# Fitting a Helical Minibinder to a Fungal BTB Protein

A tryptophan, the bulkiest of amino acids, sits between two valines on a helix near the end of our target, a BTB domain-containing protein from Aureobasidium pullulans. The sequence shown may be just one domain of it.

The target: MPQPTCDTAAAWSLRITTKILGRTTGIIKVRSTDEDENDDEAFKGVIHKTLLCCYSKYYRAALQGAFAEASSRSIVLDLDPVSCNTLIGWLYSGKLPTGGRREQFFALYIFAGKTDMLALRRAIMTRVVGTKSDGLALPSFEKAALALNSLPQTSPLYRWLLDTYIHDWLPEYKAPEDVLPNGFLVDWVRGAAARSCEVMAGDCEKCPCCMFNACNYHS

The starting minibinder, 86 residues long: QEDEDEEMDKIFQMLFEMALEALFMFREFMRDFKDHGDDGEDKEVLKQFWRAFMAFIDEALEYMEEFFEEHEDDDDDDDDKDDRRR

Modelled complex:
């Protein structure tokens, strides 16, 4: 069940997407950075150029600066093949896979930041936050560390990881390994201390529904 | 000649785990205290203890931040500004 979204203009739009597809003429070949180009089984995709430029300010600047001669070129996405397929699926449908672990989207989120794809970042956070406040496994420390090393402290995914560990970590779980960034560990202790102050003051604890409002993570 | 950075990382990790576990146990203690009711005089003693405990946590956080800054291999993003404020 989708979370309520912020009232913003930066979202995937069927209306805009179908207008673009009805007018666009150019395509661009897409490959994954993680694969050997000599491998016949390597991922190869095709995207309508104007669709990619509609949702990415980075590609709009890069591909418009290259003009018509560049319209026949290929690009290499800094994504594994599965994430490349997820990106293409989202560009054409506005939907992300509903199964699997939340960590599957971390690499795509980092990519969306690098390529200035705000609508994709918001879609990912809506999917990552989800509709439930419990019953989900904590993100693995290894996958979290990879994301945290690539994200600023102001990133919505950084904040969600922090809020999730503050809220859901228990002492009987395995202690954090020496893989999480030190700055994040300091932020975790600081957040846990702030939550303890809320309990001492008699304020309501942050409830699971407040933490799982995706609008808090759509900046 | 050992890697002193590796020993300091272990000490930092141990301080983090001790602080986080202490904060969790204190929070659960306070929740139990509220559930069992309290005496007004016991409540004032507990508030004083809690203030002292939180002051200790604030000092631990400052130590961890100073330790992190001193041992972070940080390339010159804004070092001059911080140095001039001292």
């Amino acid at each position: 069940m989708p979370q309520p979204t912020c009232d913003t203009a930066a979202a995937w739009s069927l209306r805009i997407t179908t207008k673009i597809l009805g007018r666009t003429t150019g395509i661009i070949k897409v490959r994954s950075t993680d694969e050997d180009e000599n491998d016949d089984e390597a991922f190869k995709g095709v995207i309508h150029k104007t669709l990619l430029c509609c949702y990415s300010k980075y590609y709009r600047a890069a591909l418009q600066g290259a003009f018509a001669e560049a319209s026949s070129r290929s690009i290499v996405l800094d994504l594994d093949p599965v994430s490349c397929n997820t990106l293409i699926g989202w560009l054409y449908s506005g939907k992300l896979p509903t199964g699997g672990r939340r960590e599957q989207f971390f690499a795509l989120y980092i990519f969306a930041g690098k390529t200035d794809m705000l609508a994709l970042r918001r879609a990912i956070m809506t999917r990552v936050v989800g509709t439930k406040s419990d019953g989900l496994a904590l993100p693995s420390f290894e996958k979290a560390a990879l994301a945290l090393n690539s994200l600023p402290q102001t990133s919505p995914l950084y904040r969600w990881l922090l809020d999730t560990y503050i809220h859901d970590w228990l002492p009987e779980y395995k202690a954090p390994e020496d893989v999480l960034p030190n700055g994040f560990l300091v932020d975790w202790v600081r957040g846990a201390a702030a939550r303890s102050c809320e309990v001492m003051a008699g304020d309501c604890e942050k409830c699971p529904c407040c933490m799982f409002n995706a609008c808090n993570y759509h900046s | 000649q050992e890697d002193e950075d590796e020993e300091m990382d272990k000490i930092f990790q141990m301080l983090f785990e001790m602080a986080l576990e202490a904060l969790f146990m204190f929070r659960e203690f306070m929740r139990d205290f509220k559930d069992h009711g309290d005496d007004g005089e016991d409540k004032e003693v507990l508030k004083q203890f809690w203030r002292a405990f939180m002051a200790f946590i604030d000092e631990a956080l400052e130590y961890m931040e100073e330790f992190f800054e001193e041992h972070e291999d940080d390339d010159d993003d804004d070092d001059d500004k911080d140095d001039r404020r001292r």

Every structure and binding outcome here comes from computation, not experiment. At the outset, the binder has no reliably modelled position on the target.

## Along the binder's two helices

What happens if we change the binder's leucine 20 to tryptophan and methionine 30 to valine, two first-helix residues with no established contacts? The pair ranks worse than the start. The binder's placement remains uncertain, and neither mutation can be blamed alone.

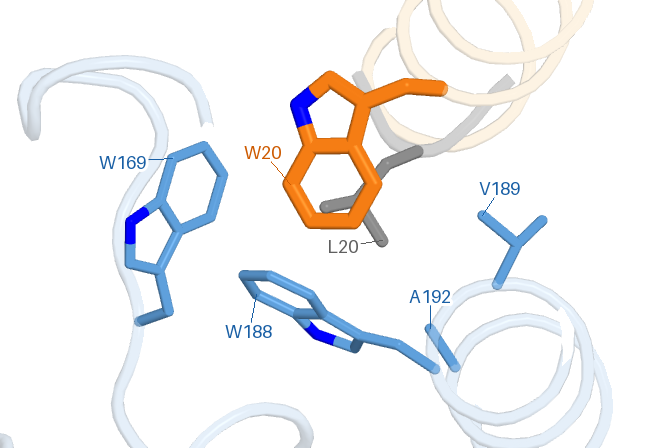
Leucine 20 to tryptophan near the target's Trp169, Trp188 and Val189, with the old side chain gray, the new one orange and target residues blue. In every panel, a dashed line is a polar contact in that particular model; only those that persist from model to model count as bonds in the text.

Suppose we take leucine 20 to tyrosine and arginine 31 to glutamine, again without known partners? Predicted affinity falls. An aromatic ring arrives and a positive charge leaves, but no dependable structure shows which matters.

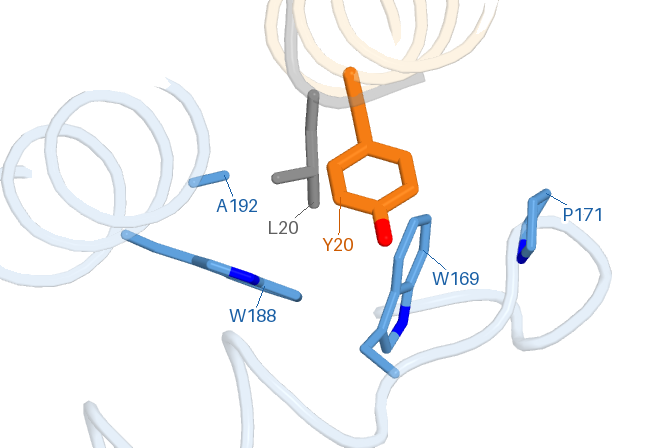
Leucine 20 to tyrosine beside the target's Trp169, Pro171 and Trp188.

On the second helix, where contacts are equally uncertain, what about reversing a charge with glutamate 65 to arginine? This underperforms in silico. The binder is still unsettled, but the result may reflect a preference for negative charge here.

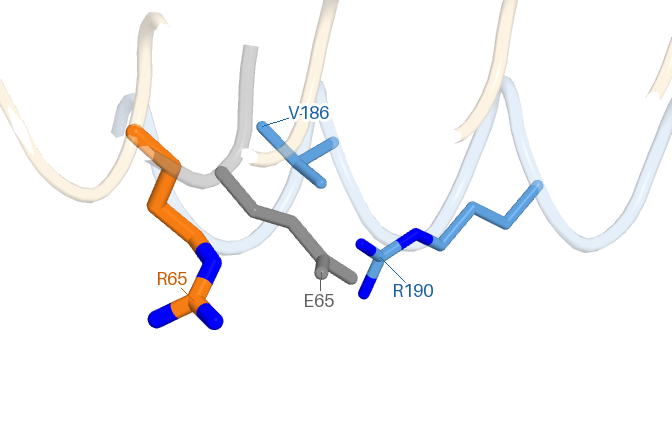
Glutamate 65 to arginine near the target's Val186 and Arg190.

Does arginine 31 to histidine matter, at a position with no assigned partner? Predicted affinity holds about level. No clear binding mode emerges, and we keep the starting design.

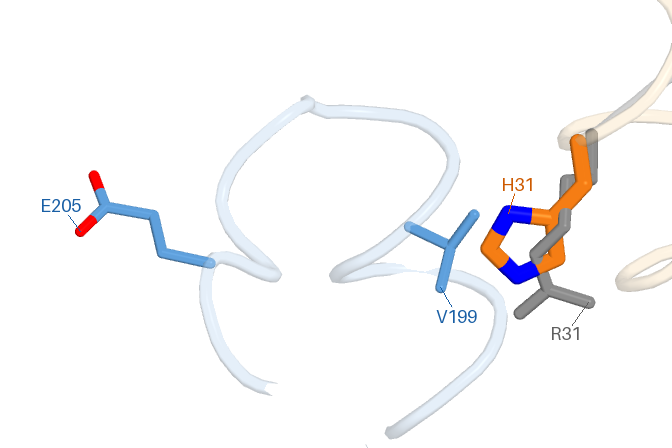
Arginine 31 to histidine with the target's Val199 and Glu205.

How about leucine 20 to phenylalanine with leucine 61 to glutamate, changing one unplaced leucine on each helix? The combination is expected to reduce affinity, and the pose stays unresolved. All three aromatics at position 20 have now fared worse, although always alongside another mutation.

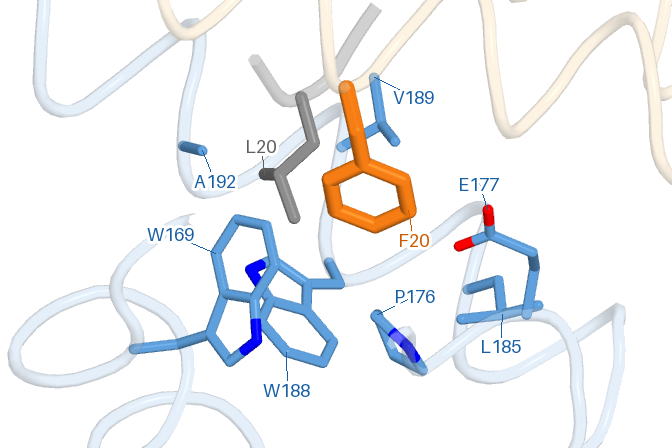
Leucine 20 to phenylalanine among the target's Trp169, Leu185, Trp188 and Val189.

Would we notice aspartate 9 to glutamate, early in the first helix, where no contact is established either? The ranking hardly moves. The side chain grows by one carbon and keeps its charge, and the binder remains unplaced.

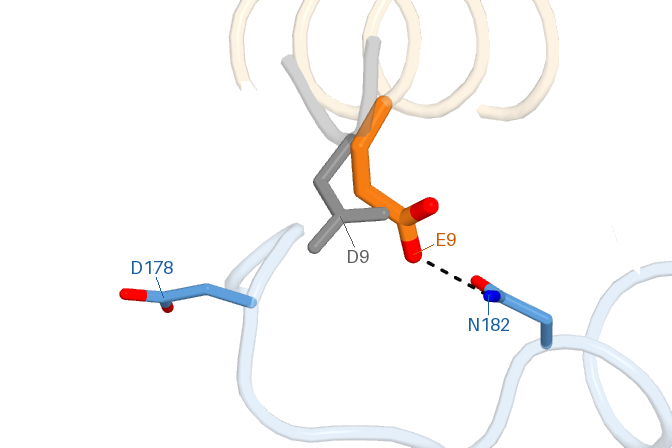
Aspartate 9 to glutamate near the target's Asp178 and Asn182.

What if we change glutamate 65 to alanine, trimming a side chain whose partner is still unknown? The design ranks worse, again without a trustworthy pose. Both removing and reversing this charge cost something, suggesting that the glutamate itself is useful.

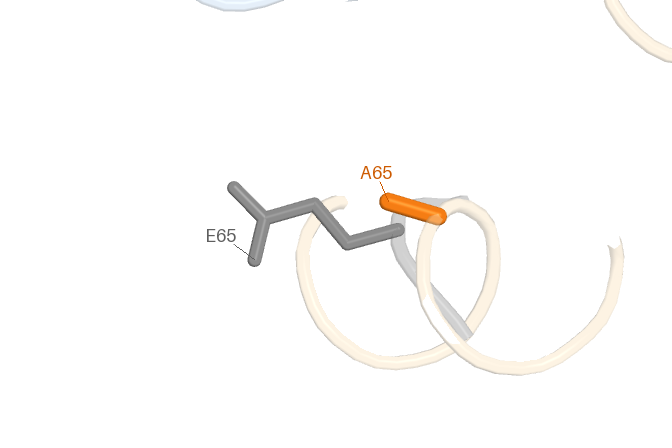
Glutamate 65 to alanine, with the old binder laid onto the new pose and no target residue close enough to draw.

## Around the target's Val189

What follows from alanine 19 to phenylalanine, which enlarges a small first-helix residue with no defined contacts? Predicted affinity rises sharply, making this the best design so far. The binder now docks convincingly, with Phe19 against the target's Val189. The ring probably covers a nonpolar patch that alanine is too short to reach.

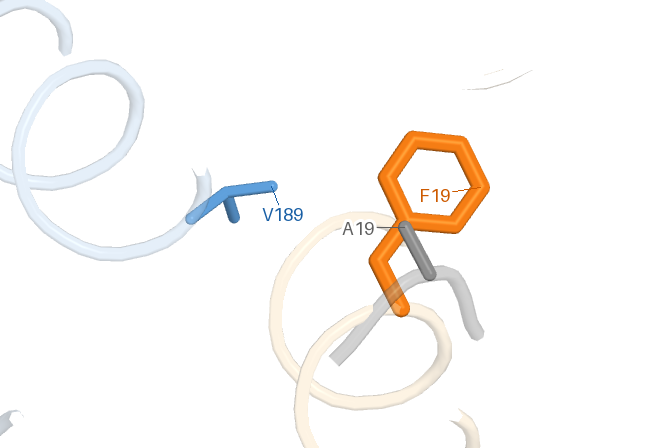
Alanine 19 to phenylalanine next to the target's Val189.

With Phe19 carried forward, the binder's Phe16 rests on the target's Leu185, Val186 and Val189. What does phenylalanine 16 to tyrosine do? It ranks far worse, and the docking becomes unreliable again. A plausible reason is that the added hydroxyl gives up water without finding a hydrogen-bond partner among these nonpolar side chains.

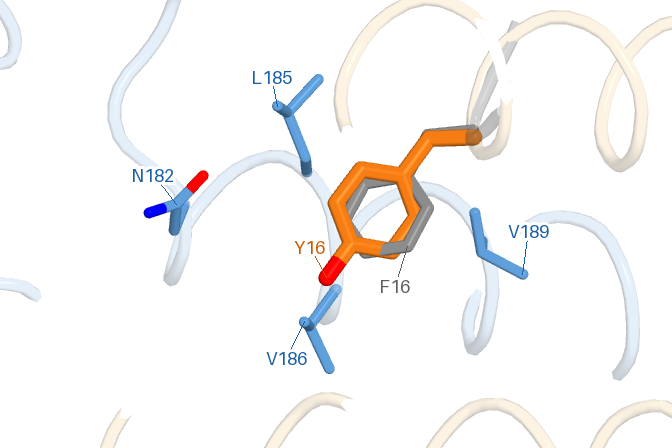
Phenylalanine 16 to tyrosine by the target's Leu185, Val186 and Val189.

The binder's Ile57, in the second helix, only grazes the target's Val189. How does isoleucine 57 to proline fare? Predicted affinity falls steeply, and the defined pose disappears. Proline lacks the backbone hydrogen that a helix needs for bonding, so it probably distorts the scaffold.

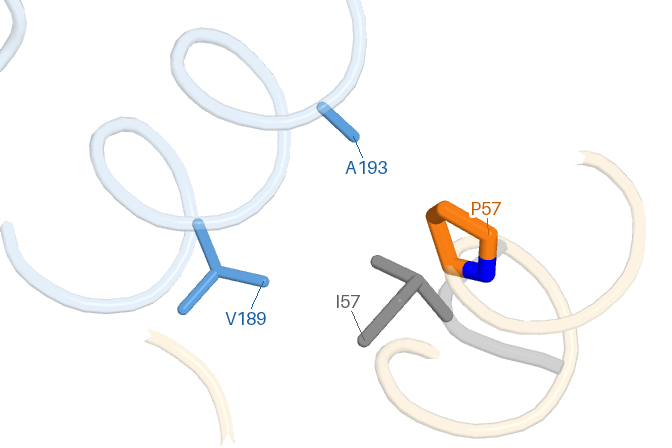
Isoleucine 57 to proline near the target's Val189 and Ala193.

## Near the target's Asn182

Next is glutamate 70 to isoleucine, at a binder position that makes no consistent contact. What would you expect? The ranking is essentially unchanged, so Glu70 stays. Ile70 does reach the target's Asn182, but a nonpolar group may gain little against a polar amide.

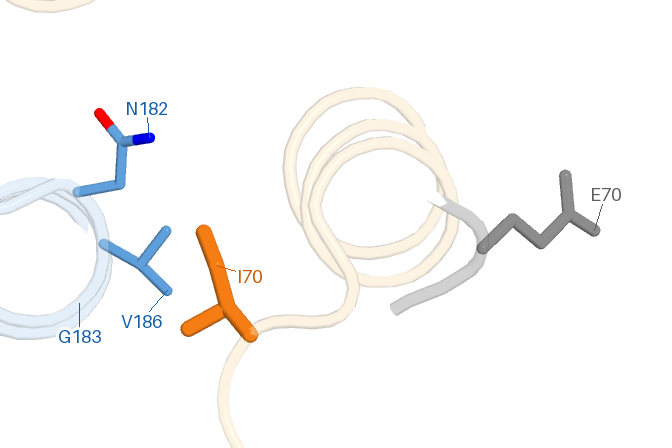
Glutamate 70 to isoleucine near the target's Asn182, Gly183 and Val186, with the old binder laid onto the new pose.

The binder's Asp9 now leans on the target's Val179. What about aspartate 9 to arginine? This outperforms the best design so far in silico and is kept. Arg9 merely brushes the target's Asn182, while the binder's Glu17 gains contact with Ala175. The binder's Gln13 loses both its contact with Phe141 and its hydrogen bond to the Leu180 backbone, and its Phe16 leaves Val189.

These shifts do not clearly explain the gain. Since glutamate made little difference earlier, shedding negative charge near the target's Glu177 and Asp178 might help.

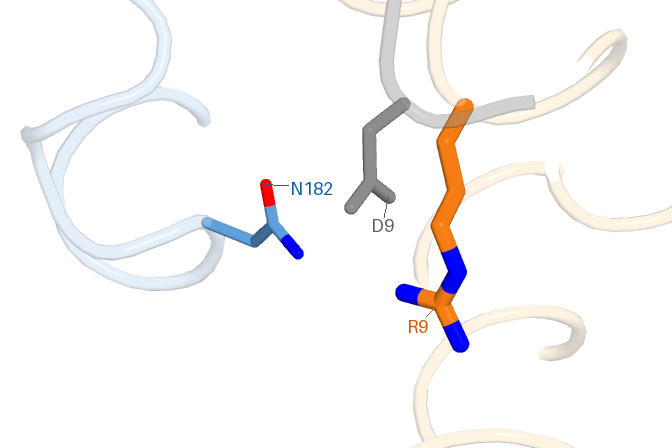
Aspartate 9 to arginine beside the target's Asn182, with the old binder laid onto the new pose.

## From the target's Arg190 to Met200

The binder's Phe26 touches the target's Met200, while its Glu65 lies against Val186 and forms a salt bridge with Arg190. What if we combine phenylalanine 26 to histidine with glutamate 65 to arginine? The design underperforms by a wide margin in silico.

His26 contacts the target's Ser196 and Met200, but Arg65 puts a positive charge beside Arg190. The binder's Arg27 also trades its contact and hydrogen bond with Ser196 for a bond to the Ile166 backbone. Replacing attraction with repulsion fits both earlier losses at position 65, though the more polar histidine may contribute.

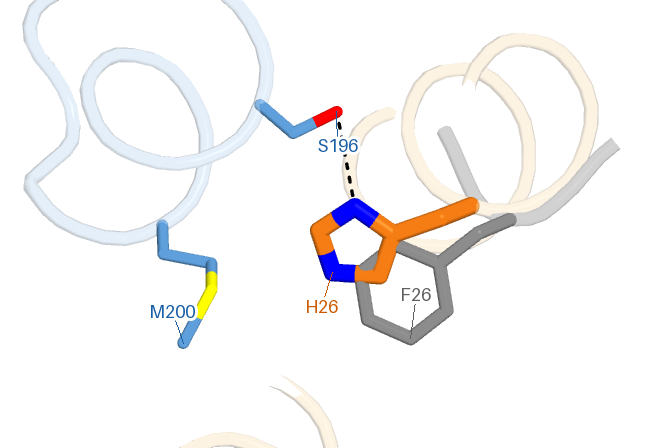
Phenylalanine 26 to histidine by the target's Ser196 and Met200.

The binder's Met30 also meets the target's Met200, and its Trp50 lies across Ser196, Cys197 and Met200. Where do methionine 30 to tyrosine and tryptophan 50 to phenylalanine take us? Together they are expected to enhance affinity, and both carry forward. Tyr30 covers Val199 and Met200 and hydrogen-bonds to the Met200 backbone, while the smaller Phe50 keeps the tryptophan's partners. The new bond is a plausible explanation, but neither mutation is tested alone.

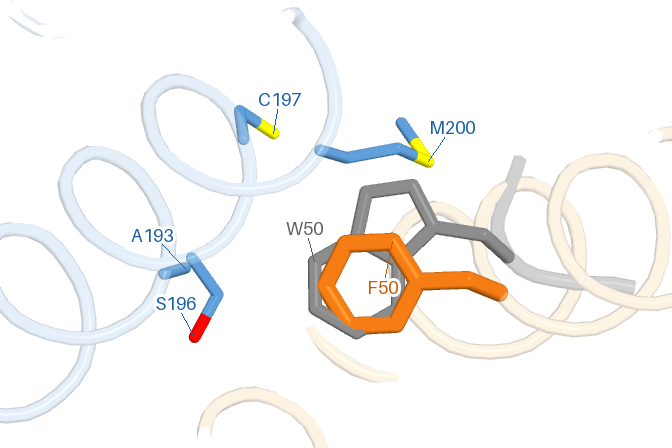
Tryptophan 50 to phenylalanine against the target's Ser196, Cys197 and Met200.

## The target's Leu185 and the preceding loop

The binder's Gln13 lightly touches the target's Glu177 and Leu185, and its Phe16 sits on Leu185 and Val186. What comes of glutamine 13 to arginine with phenylalanine 16 to methionine? Predicted affinity falls, so neither is kept.

Arg13 hydrogen-bonds to Asn182 and to the backbones of Glu177, Asp178 and Leu180, and lies against Asp178 and Leu185. Met16 touches Val189 instead of the old partners, and the binder's Phe12 picks up Asn182 and Val186. Perhaps these contacts cannot repay the loss of the phenylalanine's fit, but the two mutations' effects cannot be separated.

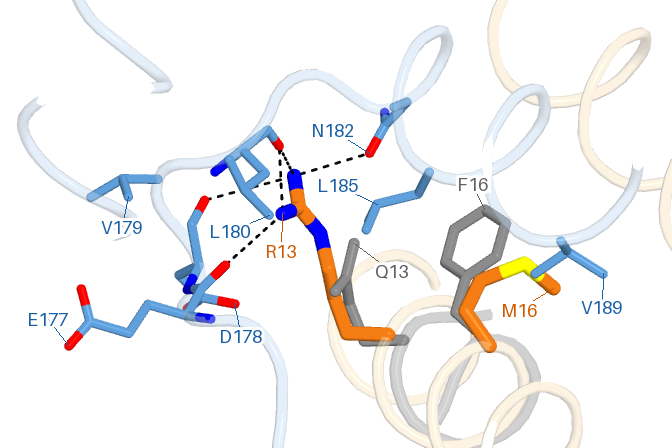
Glutamine 13 to arginine and phenylalanine 16 to methionine near the target's Glu177, Asp178, Asn182, Leu185 and Val189.

## The whole interface

The best design overall carries aspartate 9 to arginine, alanine 19 to phenylalanine, methionine 30 to tyrosine and tryptophan 50 to phenylalanine. It ranks far better than the start, with a confidently predicted interface.

Its sequence: QEDEDEEMRKIFQMLFEMFLEALFMFREFYRDFKDHGDDGEDKEVLKQFFRAFMAFIDEALEYMEEFFEEHEDDDDDDDDKDDRRR

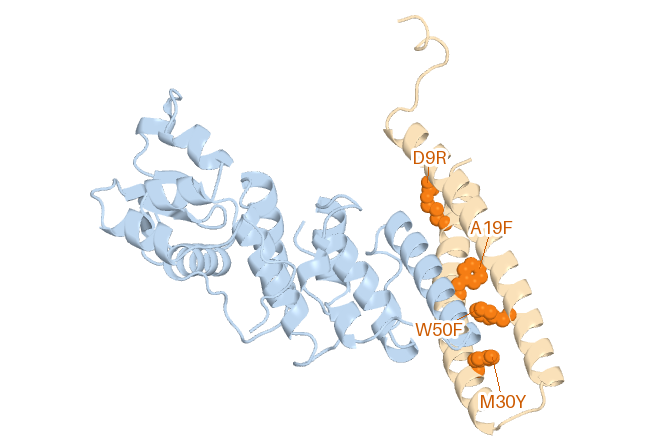
The final complex, with the target pale blue, the binder pale orange and side chains that differ from the start as orange spheres.

What does this target want? The predictions favor nonpolar side chains along its helical face, above all the binder's Phe19 on Val189 and Phe16 on Leu185 and Val186. The binder's Leu20 meets Trp169, Trp188 and Val189, with Leu23, Phe24, Met54 and Leu61 extending the modelled packing. Around the target's Met200, they favor aromatic binder residues: Phe26, with Tyr30 and Phe50 as a pair.

Among polar binder residues, the predictions favor glutamate at 65, opposite the target's Arg190, and arginine at 9, while Arg27 hydrogen-bonds to Ser196 and the Ala192 backbone. They argue against a hydroxyl at 16, proline at 57, losing the negative charge at 65 and, less certainly, an aromatic ring at 20.